Student: How does a small protein grip a site made of exposed strand backbone, greasy side chains and a helix carrying acidic residues? The target is a bacterial malate dehydrogenase, and the binder has 74 residues.

Target sequence: MCNNHGGGLLQPPFGGIDARMSPNPVAVGIPTGGEFPIIVDMTSSVVAEGKIRVKRNLGEDLPDGWVVDGNGQPTTDPAKFYGPPRGAILPFGGISAHKGYALSIVVDVLSGALGGAGLSRDGGQGGGNGVFLMAIDIEAFIGKEDFEKDMRTFVGWLKSSRLMDGFGEILLPGEMESRQMQNKQTEGVFVDDETWRQIGETGAEFGVKLV

Starting binder: MILIVTKYKRRVQAALFDAQGRLLAAVDDPDLPERPTAEDVKQAIAGVVRKVFKKAGQKLPKEINFPGLNLTFN

Predicted starting complex, target first:
Amino acid sequence: MCNNHGGGLLQPPFGGIDARMSPNPVAVGIPTGGEFPIIVDMTSSVVAEGKIRVKRNLGEDLPDGWVVDGNGQPTTDPAKFYGPPRGAILPFGGISAHKGYALSIVVDVLSGALGGAGLSRDGGQGGGNGVFLMAIDIEAFIGKEDFEKDMRTFVGWLKSSRLMDGFGEILLPGEMESRQMQNKQTEGVFVDDETWRQIGETGAEFGVKLV
Amino acid sequence: MILIVTKYKRRVQAALFDAQGRLLAAVDDPDLPERPTAEDVKQAIAGVVRKVFKKAGQKLPKEINFPGLNLTFN
């Protein structure tokens, strides 16, 4: 699942200071043969704009390496990001931010070009979000039981690593969120009205935020 | 099989491919309302999925799951 233009132009190319792409998020669900799937859900930018807005509203500084101001200078001040002039949210990766930039291009092509929204451009269709969804039938490639067995072995292998200092366990992407959802379902059926309202308002614009 | 769904504004499209990457069918359903609810978008996606599987002559699976979007078919 990929989505372009889903927050306006906020992310510069690697080595640039001018926003040329949106945060260009990607989400992937992978069955594991266990109780929970692996859920990858991330922006190609280092952070989503919404987290910057939360920091601003709380009066908190941003972490180093999230943004530049409207002149391309690093800043921790949310007000300098919002401007005017508006700054930009850097691609993920820190010193390796060319990797986040590369992923952002892939998202723009899959969701923008193939989805019919078009690629990111100056004076584009404003607020237009392309969404690209793909579902793969595992049975078309390999037996489902063989795949799930391989996934269980892989998950066990990942979790067998020794822990880095400061870590209590190795988690799969999305594992903590899946544990929380299971607890809510066990306690009853609750619908997060704010989440459903966001989906309804701009389902295409928030396609990868629906976890 | 591989299912691809695209959405932009009021238009939802689906394409179904075999494991070798050959196109089996494609459909286009432009009838979302101008300000769709999340349920409207879900139903439109489910609708094009039904149509593309039917057009391809393929059995519709009971479930198709994307991160944050689960489709169930009877």

Tutor: It has to satisfy backbone hydrogen bonds while covering nonpolar surface. The starting binder lays its first strand alongside target V131, L133 and A135, with binder I2, I4 and F66 against nearby hydrophobic residues. Every structure and outcome here comes from computational prediction, with no laboratory measurement behind it.

Student: What does V5A+P36N+G68M do to the binder?

Tutor: It is predicted to weaken binding. Binder A5 keeps the backbone bond and contact with target L133, though a methyl group presumably covers less of it. In the binder's loops, N36 stays off the target and M68 only grazes target F206. No single swap can be blamed, and the starting design remains the current lead.

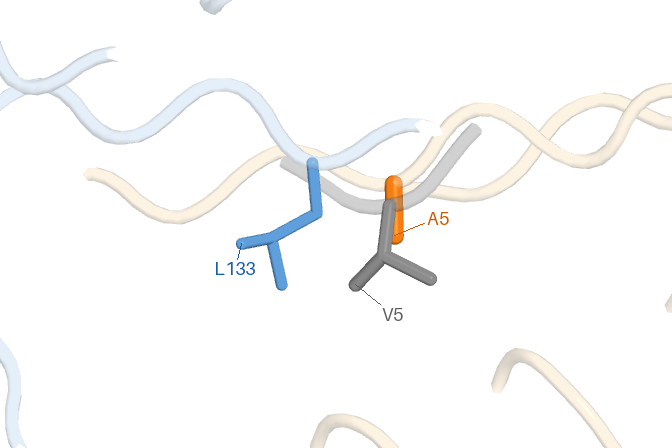
V5A beside target L133, with the old side chain gray, the new one orange and target residues blue. Here and below, any dashes link polar atoms that lie close in one sampled model; only those that persist from model to model count as bonds in the text.

Student: And T6V+K7L, in the first strand?

Tutor: Predicted affinity is about the same, so neither is kept. Binder V6 meets target G115 as threonine does. Binder L7 retains the backbone bond to target V131 and adds nonpolar contact there, without evident benefit.

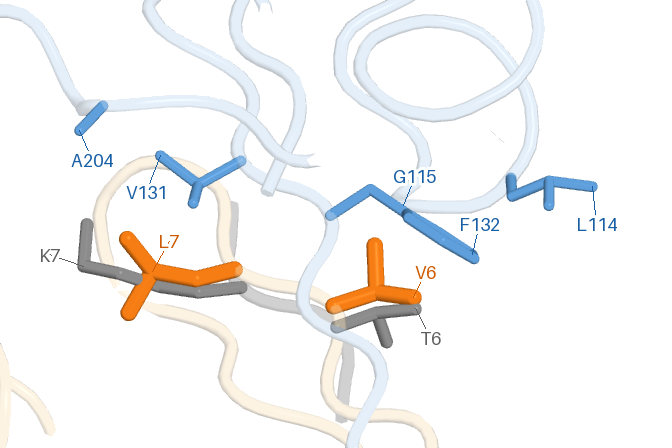
T6V+K7L near target L114, G115, V131 and F132.

Student: What about Q13K+P67A?

Tutor: This variant is predicted to bind better and becomes the current lead. Binder residue 13 makes no lasting contact either way, and loop residue 67 still rests against target A27 and V28. However, the binder moves, and its K7 now hydrogen-bonds to the backbone of target I199 and G200. Removing the rigid proline may permit that adjustment, though the swaps aren't separated.

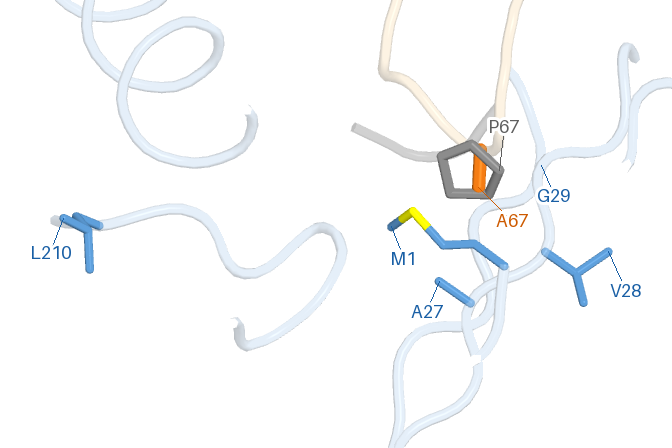
P67A beside target A27, V28 and G29.

Student: How does R35M+N70R fare?

Tutor: Predicted binding is essentially unchanged, and the lead stands. Binder loop residue 35 remains out of contact. In the fifth strand, N70 brushes target D192 and W196, whereas R70 lies against target V211, forming no salt bridge.

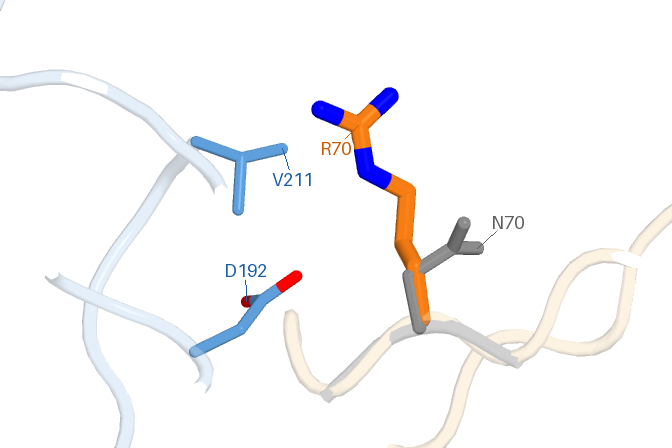
N70R with target D192 and V211.

Student: What happens with K7M+K9P?

Tutor: It is predicted to bind more weakly and is dropped. Binder M7 still pairs with target V131, but lacks lysine's ammonium group and loses the hydrogen bonds to target I199 and G200. That plausibly costs something, although the binder also sits differently, and its P9, skimming target G128, could constrain the loop.

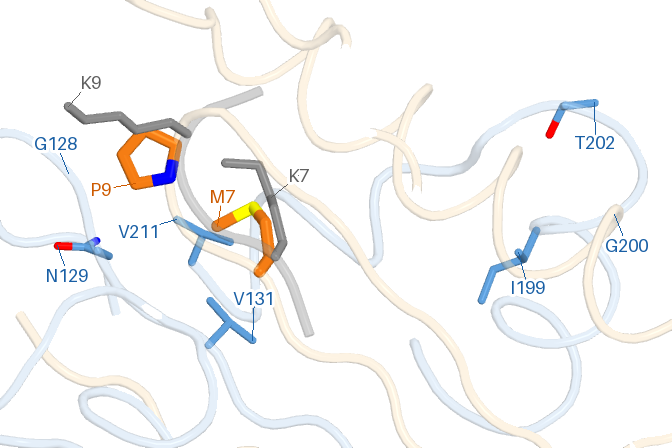
K7M+K9P with target G128, V131, I199 and G200.

Student: And I2N+K42I?

Tutor: Predicted affinity is far lower, so the lead stays. In the lead, binder I2 nestles against target M134 and F141, and helix residue K42 lies on target W196. The variant cannot be placed reliably, so its contacts are unknown. A polar asparagine probably suits that greasy patch poorly, but K42I may contribute too.

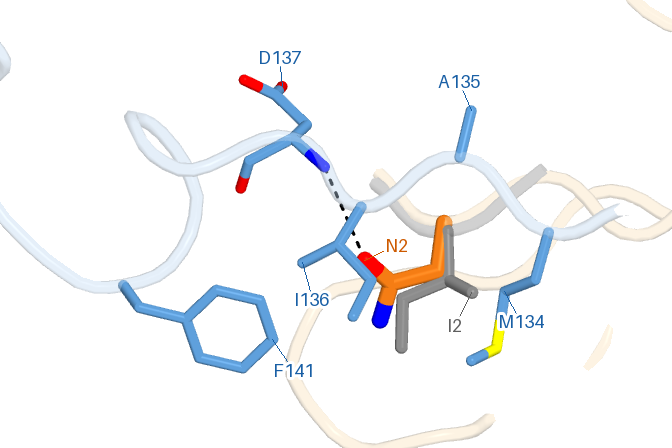
I2N near target M134, I136 and F141.

Student: What does M1V+A67Y give?

Tutor: It is expected to reduce affinity and isn't kept. Binder V1 preserves the backbone bond to target D137. Binder Y67 reaches target M1, A27 and I39 and hydrogen-bonds to target D41, but the binder slides, shedding contacts with target D193, I199 and G200. The bulky ring may gain local contacts at the expense of distant ones.

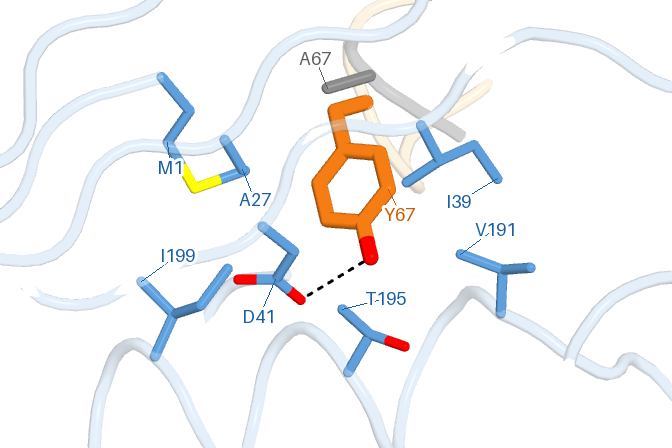
A67Y among target M1, A27, I39 and D41.

Student: How about R35M+V41A?

Tutor: This pair is predicted to strengthen binding, and both swaps enter the current lead. In the binder's helix, A41 keeps contact with target W196 but gives up target I199 and G200; binder M35 remains unengaged. As the binder resettles, its T6 meets target L114 and its K13 hydrogen-bonds to that residue's backbone, while its K7 loses the bonds to target I199 and G200. The smaller alanine may allow a better overall seating, though it is never tried alone.

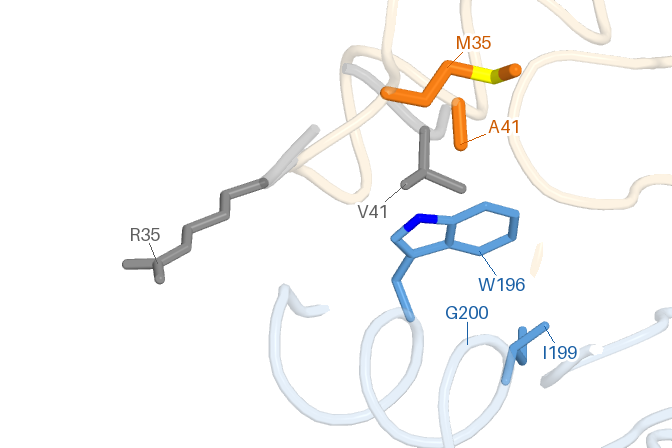
R35M+V41A with target W196, I199 and G200.

Student: What comes of I4L+V5W?

Tutor: It is predicted to bind far worse and is discarded. In the lead, binder I4 contacts target F132 and M134, and binder V5 pairs with target L133. No trustworthy arrangement emerges for the variant. Both original residues are beta-branched, which favors strands, so losing that shape or crowding in a tryptophan could disrupt the pairing.

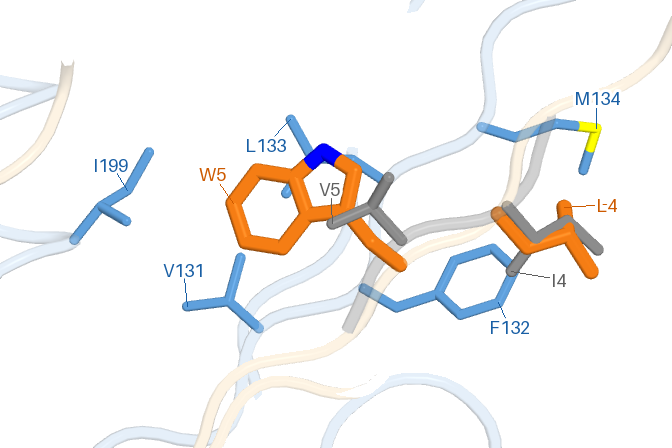
I4L+V5W beside target F132, L133 and M134.

Student: And L3F+N65T?

Tutor: Predicted affinity falls sharply, leaving the lead unchanged. Yet binder F3 keeps the backbone bond to target A135, and T65, in the fourth strand, still brushes that residue. Binder I2 loses target I136, and a faint touch on target G207 disappears, but these contacts don't explain so large a drop.

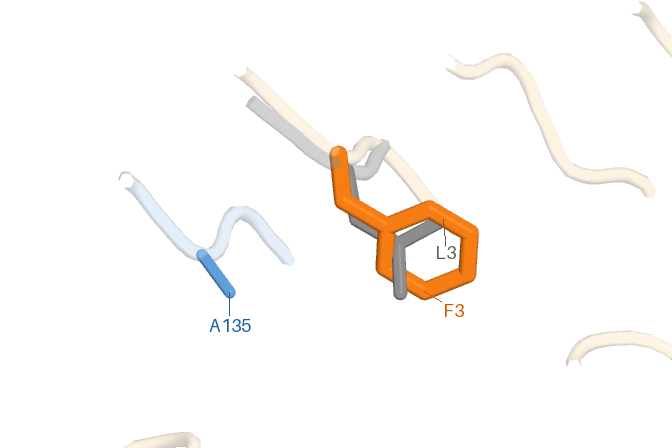
L3F beside target A135.

Student: What about V5A+F66G?

Tutor: The variant is predicted to bind worse and is set aside. Binder F66 covers target L133, M134 and A135, whereas glycine only skims other residues, including target I136 and I138. Binder A5 stays paired, and the displaced binder gains backbone bonds to target G29 and I136. These may fail to repay the lost nonpolar surface.

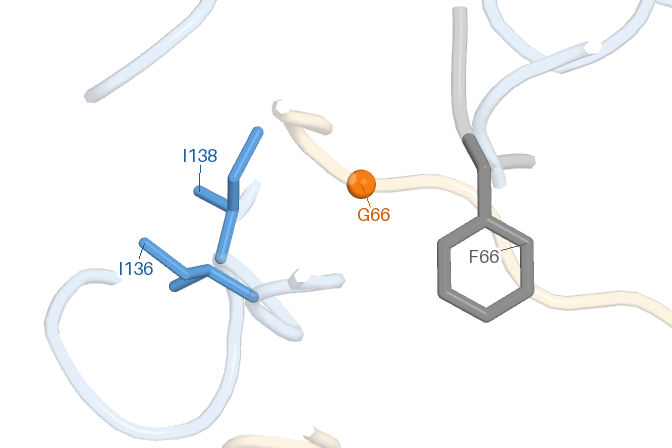
F66G near target I136 and I138, with the old binder laid onto the new pose.

Student: How does K7L+R11L+I64L do?

Tutor: It is predicted to weaken binding, so the lead holds. The binder docks differently, with L7 still paired to target V131 but lacking lysine's contact with target W196. Binder residues 11 and 64 make only glancing contacts before and after. Since K7L appears in an earlier neutral variant, either the changed setting or its companions may matter.

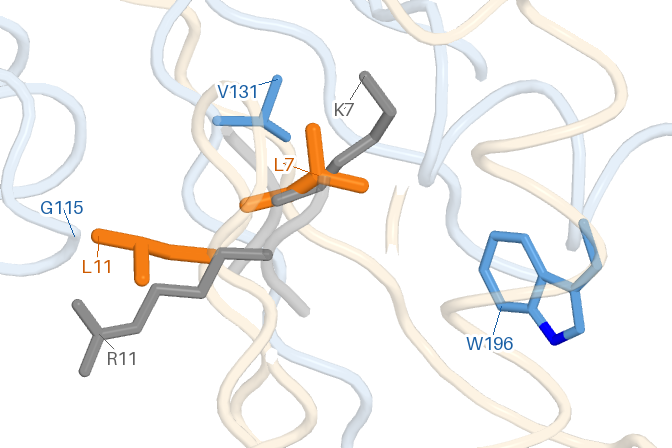
K7L+R11L with target G115, V131 and W196.

Student: What does P36N+K54E+N70R do?

Tutor: It is expected to enhance affinity and becomes the current lead. Binder N70 has no lasting contact, but R70 forms a salt bridge with target D192. Binder residues 36 and 54 stay off the interface. With a shift in position, binder K7 regains its bonds to target I199 and G200, and binder M35 meets target G200, though binder I2 leaves target I136. The charge pair probably helps, but the earlier N70R variant lacks it, so it seems to depend on the surrounding design.

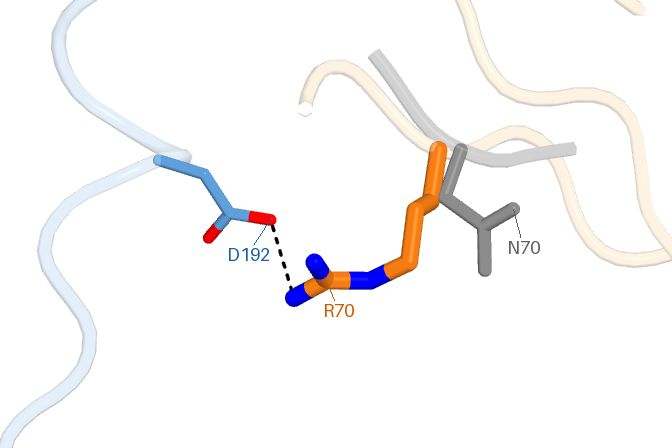
N70R beside target D192.

Student: And M1V+A38Q+R70V?

Tutor: Predicted affinity is lower, and none is retained. Binder V1 keeps its backbone bond, but the docking changes. Binder A38 fits against target D193, W196 and R197, whereas Q38 hydrogen-bonds to backbone at the target's C-terminus. Binder V70 exchanges the salt bridge for a backbone bond to target A27 and contacts with target L133, F206 and V208. Added bulk at 38 and lost charge at 70 could each loosen the hold on the target's helix.

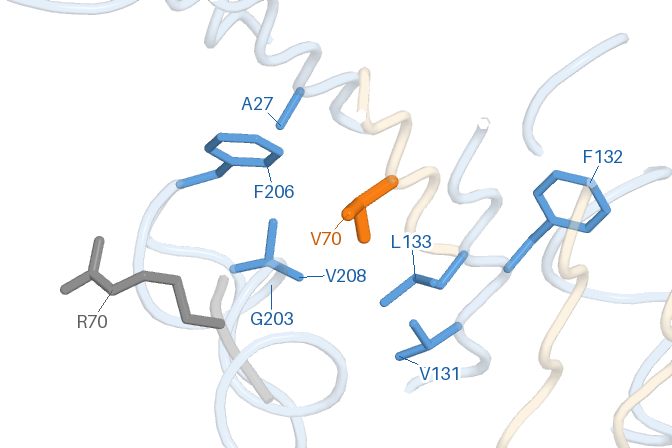
R70V near target A27, L133, F206 and V208, with the old binder laid onto the new pose.

Student: What happens with M35R+R70K?

Tutor: It is predicted to bind more weakly, so the lead remains. Binder R35 loses target G200, and binder K70, although positive, no longer pairs with target D192. The salt bridge from binder K42 to target D193 also goes, along with binder K7's bond to target G200 and binder A41's contact with target W196. Arginine's longer reach may matter at 70, but M35R could share responsibility.

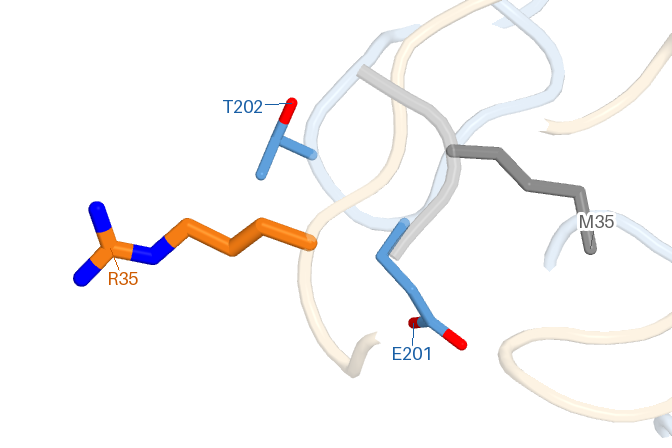
M35R near target E201 and T202, with the old binder laid onto the new pose.

Student: How about F66S+R70W?

Tutor: That is expected to reduce affinity greatly and is rejected. In a rearranged complex, binder S66 leaves target L133, M134 and A135 for faint contacts elsewhere. Binder W70 settles against target A27, V131 and L133, with no salt bridge. Giving up both an aromatic anchor and a charge pair is the likely cost.

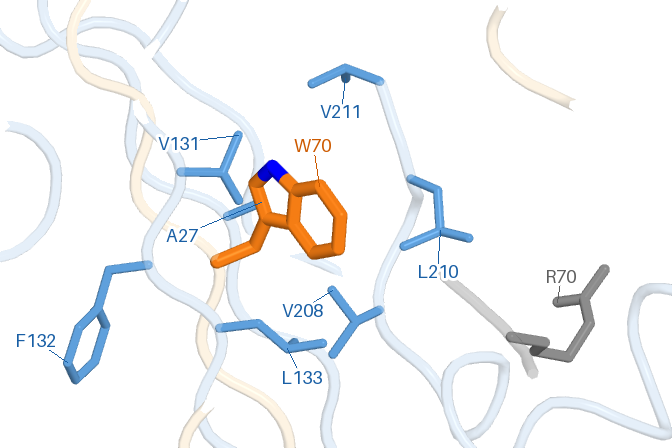
R70W near target A27, V131 and L133, with the old binder laid onto the new pose.

Student: Which design is best overall?

Tutor: The one carrying Q13K+R35M+P36N+V41A+K54E+P67A+N70R. It is predicted to bind far more tightly than the start, and its interface is modelled with confidence.

Final binder: MILIVTKYKRRVKAALFDAQGRLLAAVDDPDLPEMNTAEDAKQAIAGVVRKVFEKAGQKLPKEINFAGLRLTFN

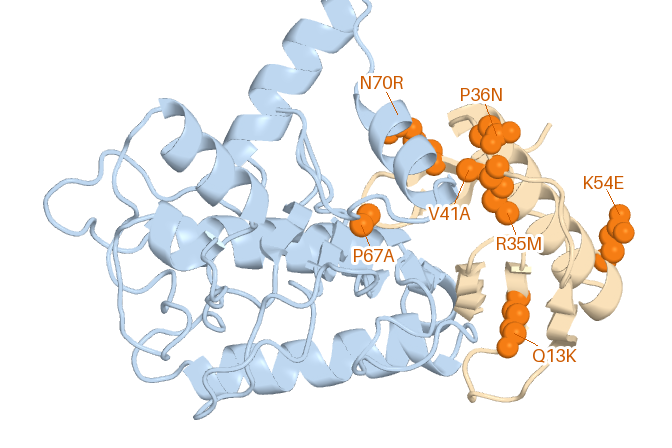
The whole final complex, with the target pale blue, the binder pale orange and side chains that differ from the start as orange spheres.

Student: So what does this target want from a binder?

Tutor: The predictions favor backbone pairing along target V131, L133, A135 and D137, with beta-branched hydrophobic residues at binder positions 2, 4 and 5. They favor phenylalanine at binder 66 over that same target strand, with a small residue at 67. Around target W196, they favor compact alanines at binder 38 and 41, supported by nonpolar I45, L69 and L71. Positive side chains suit places with a partner: binder K7 at the backbone of target I199 and G200, binder K42 at target D193, and binder R70 at target D192.

Because the swaps come in groups, each preference is an inference. With that caution, the predictions argue against a polar residue at binder 2, large aromatics at 3, 5 or 67, removing the ring at 66, and replacing K7 or R70 once their side chains engage the target.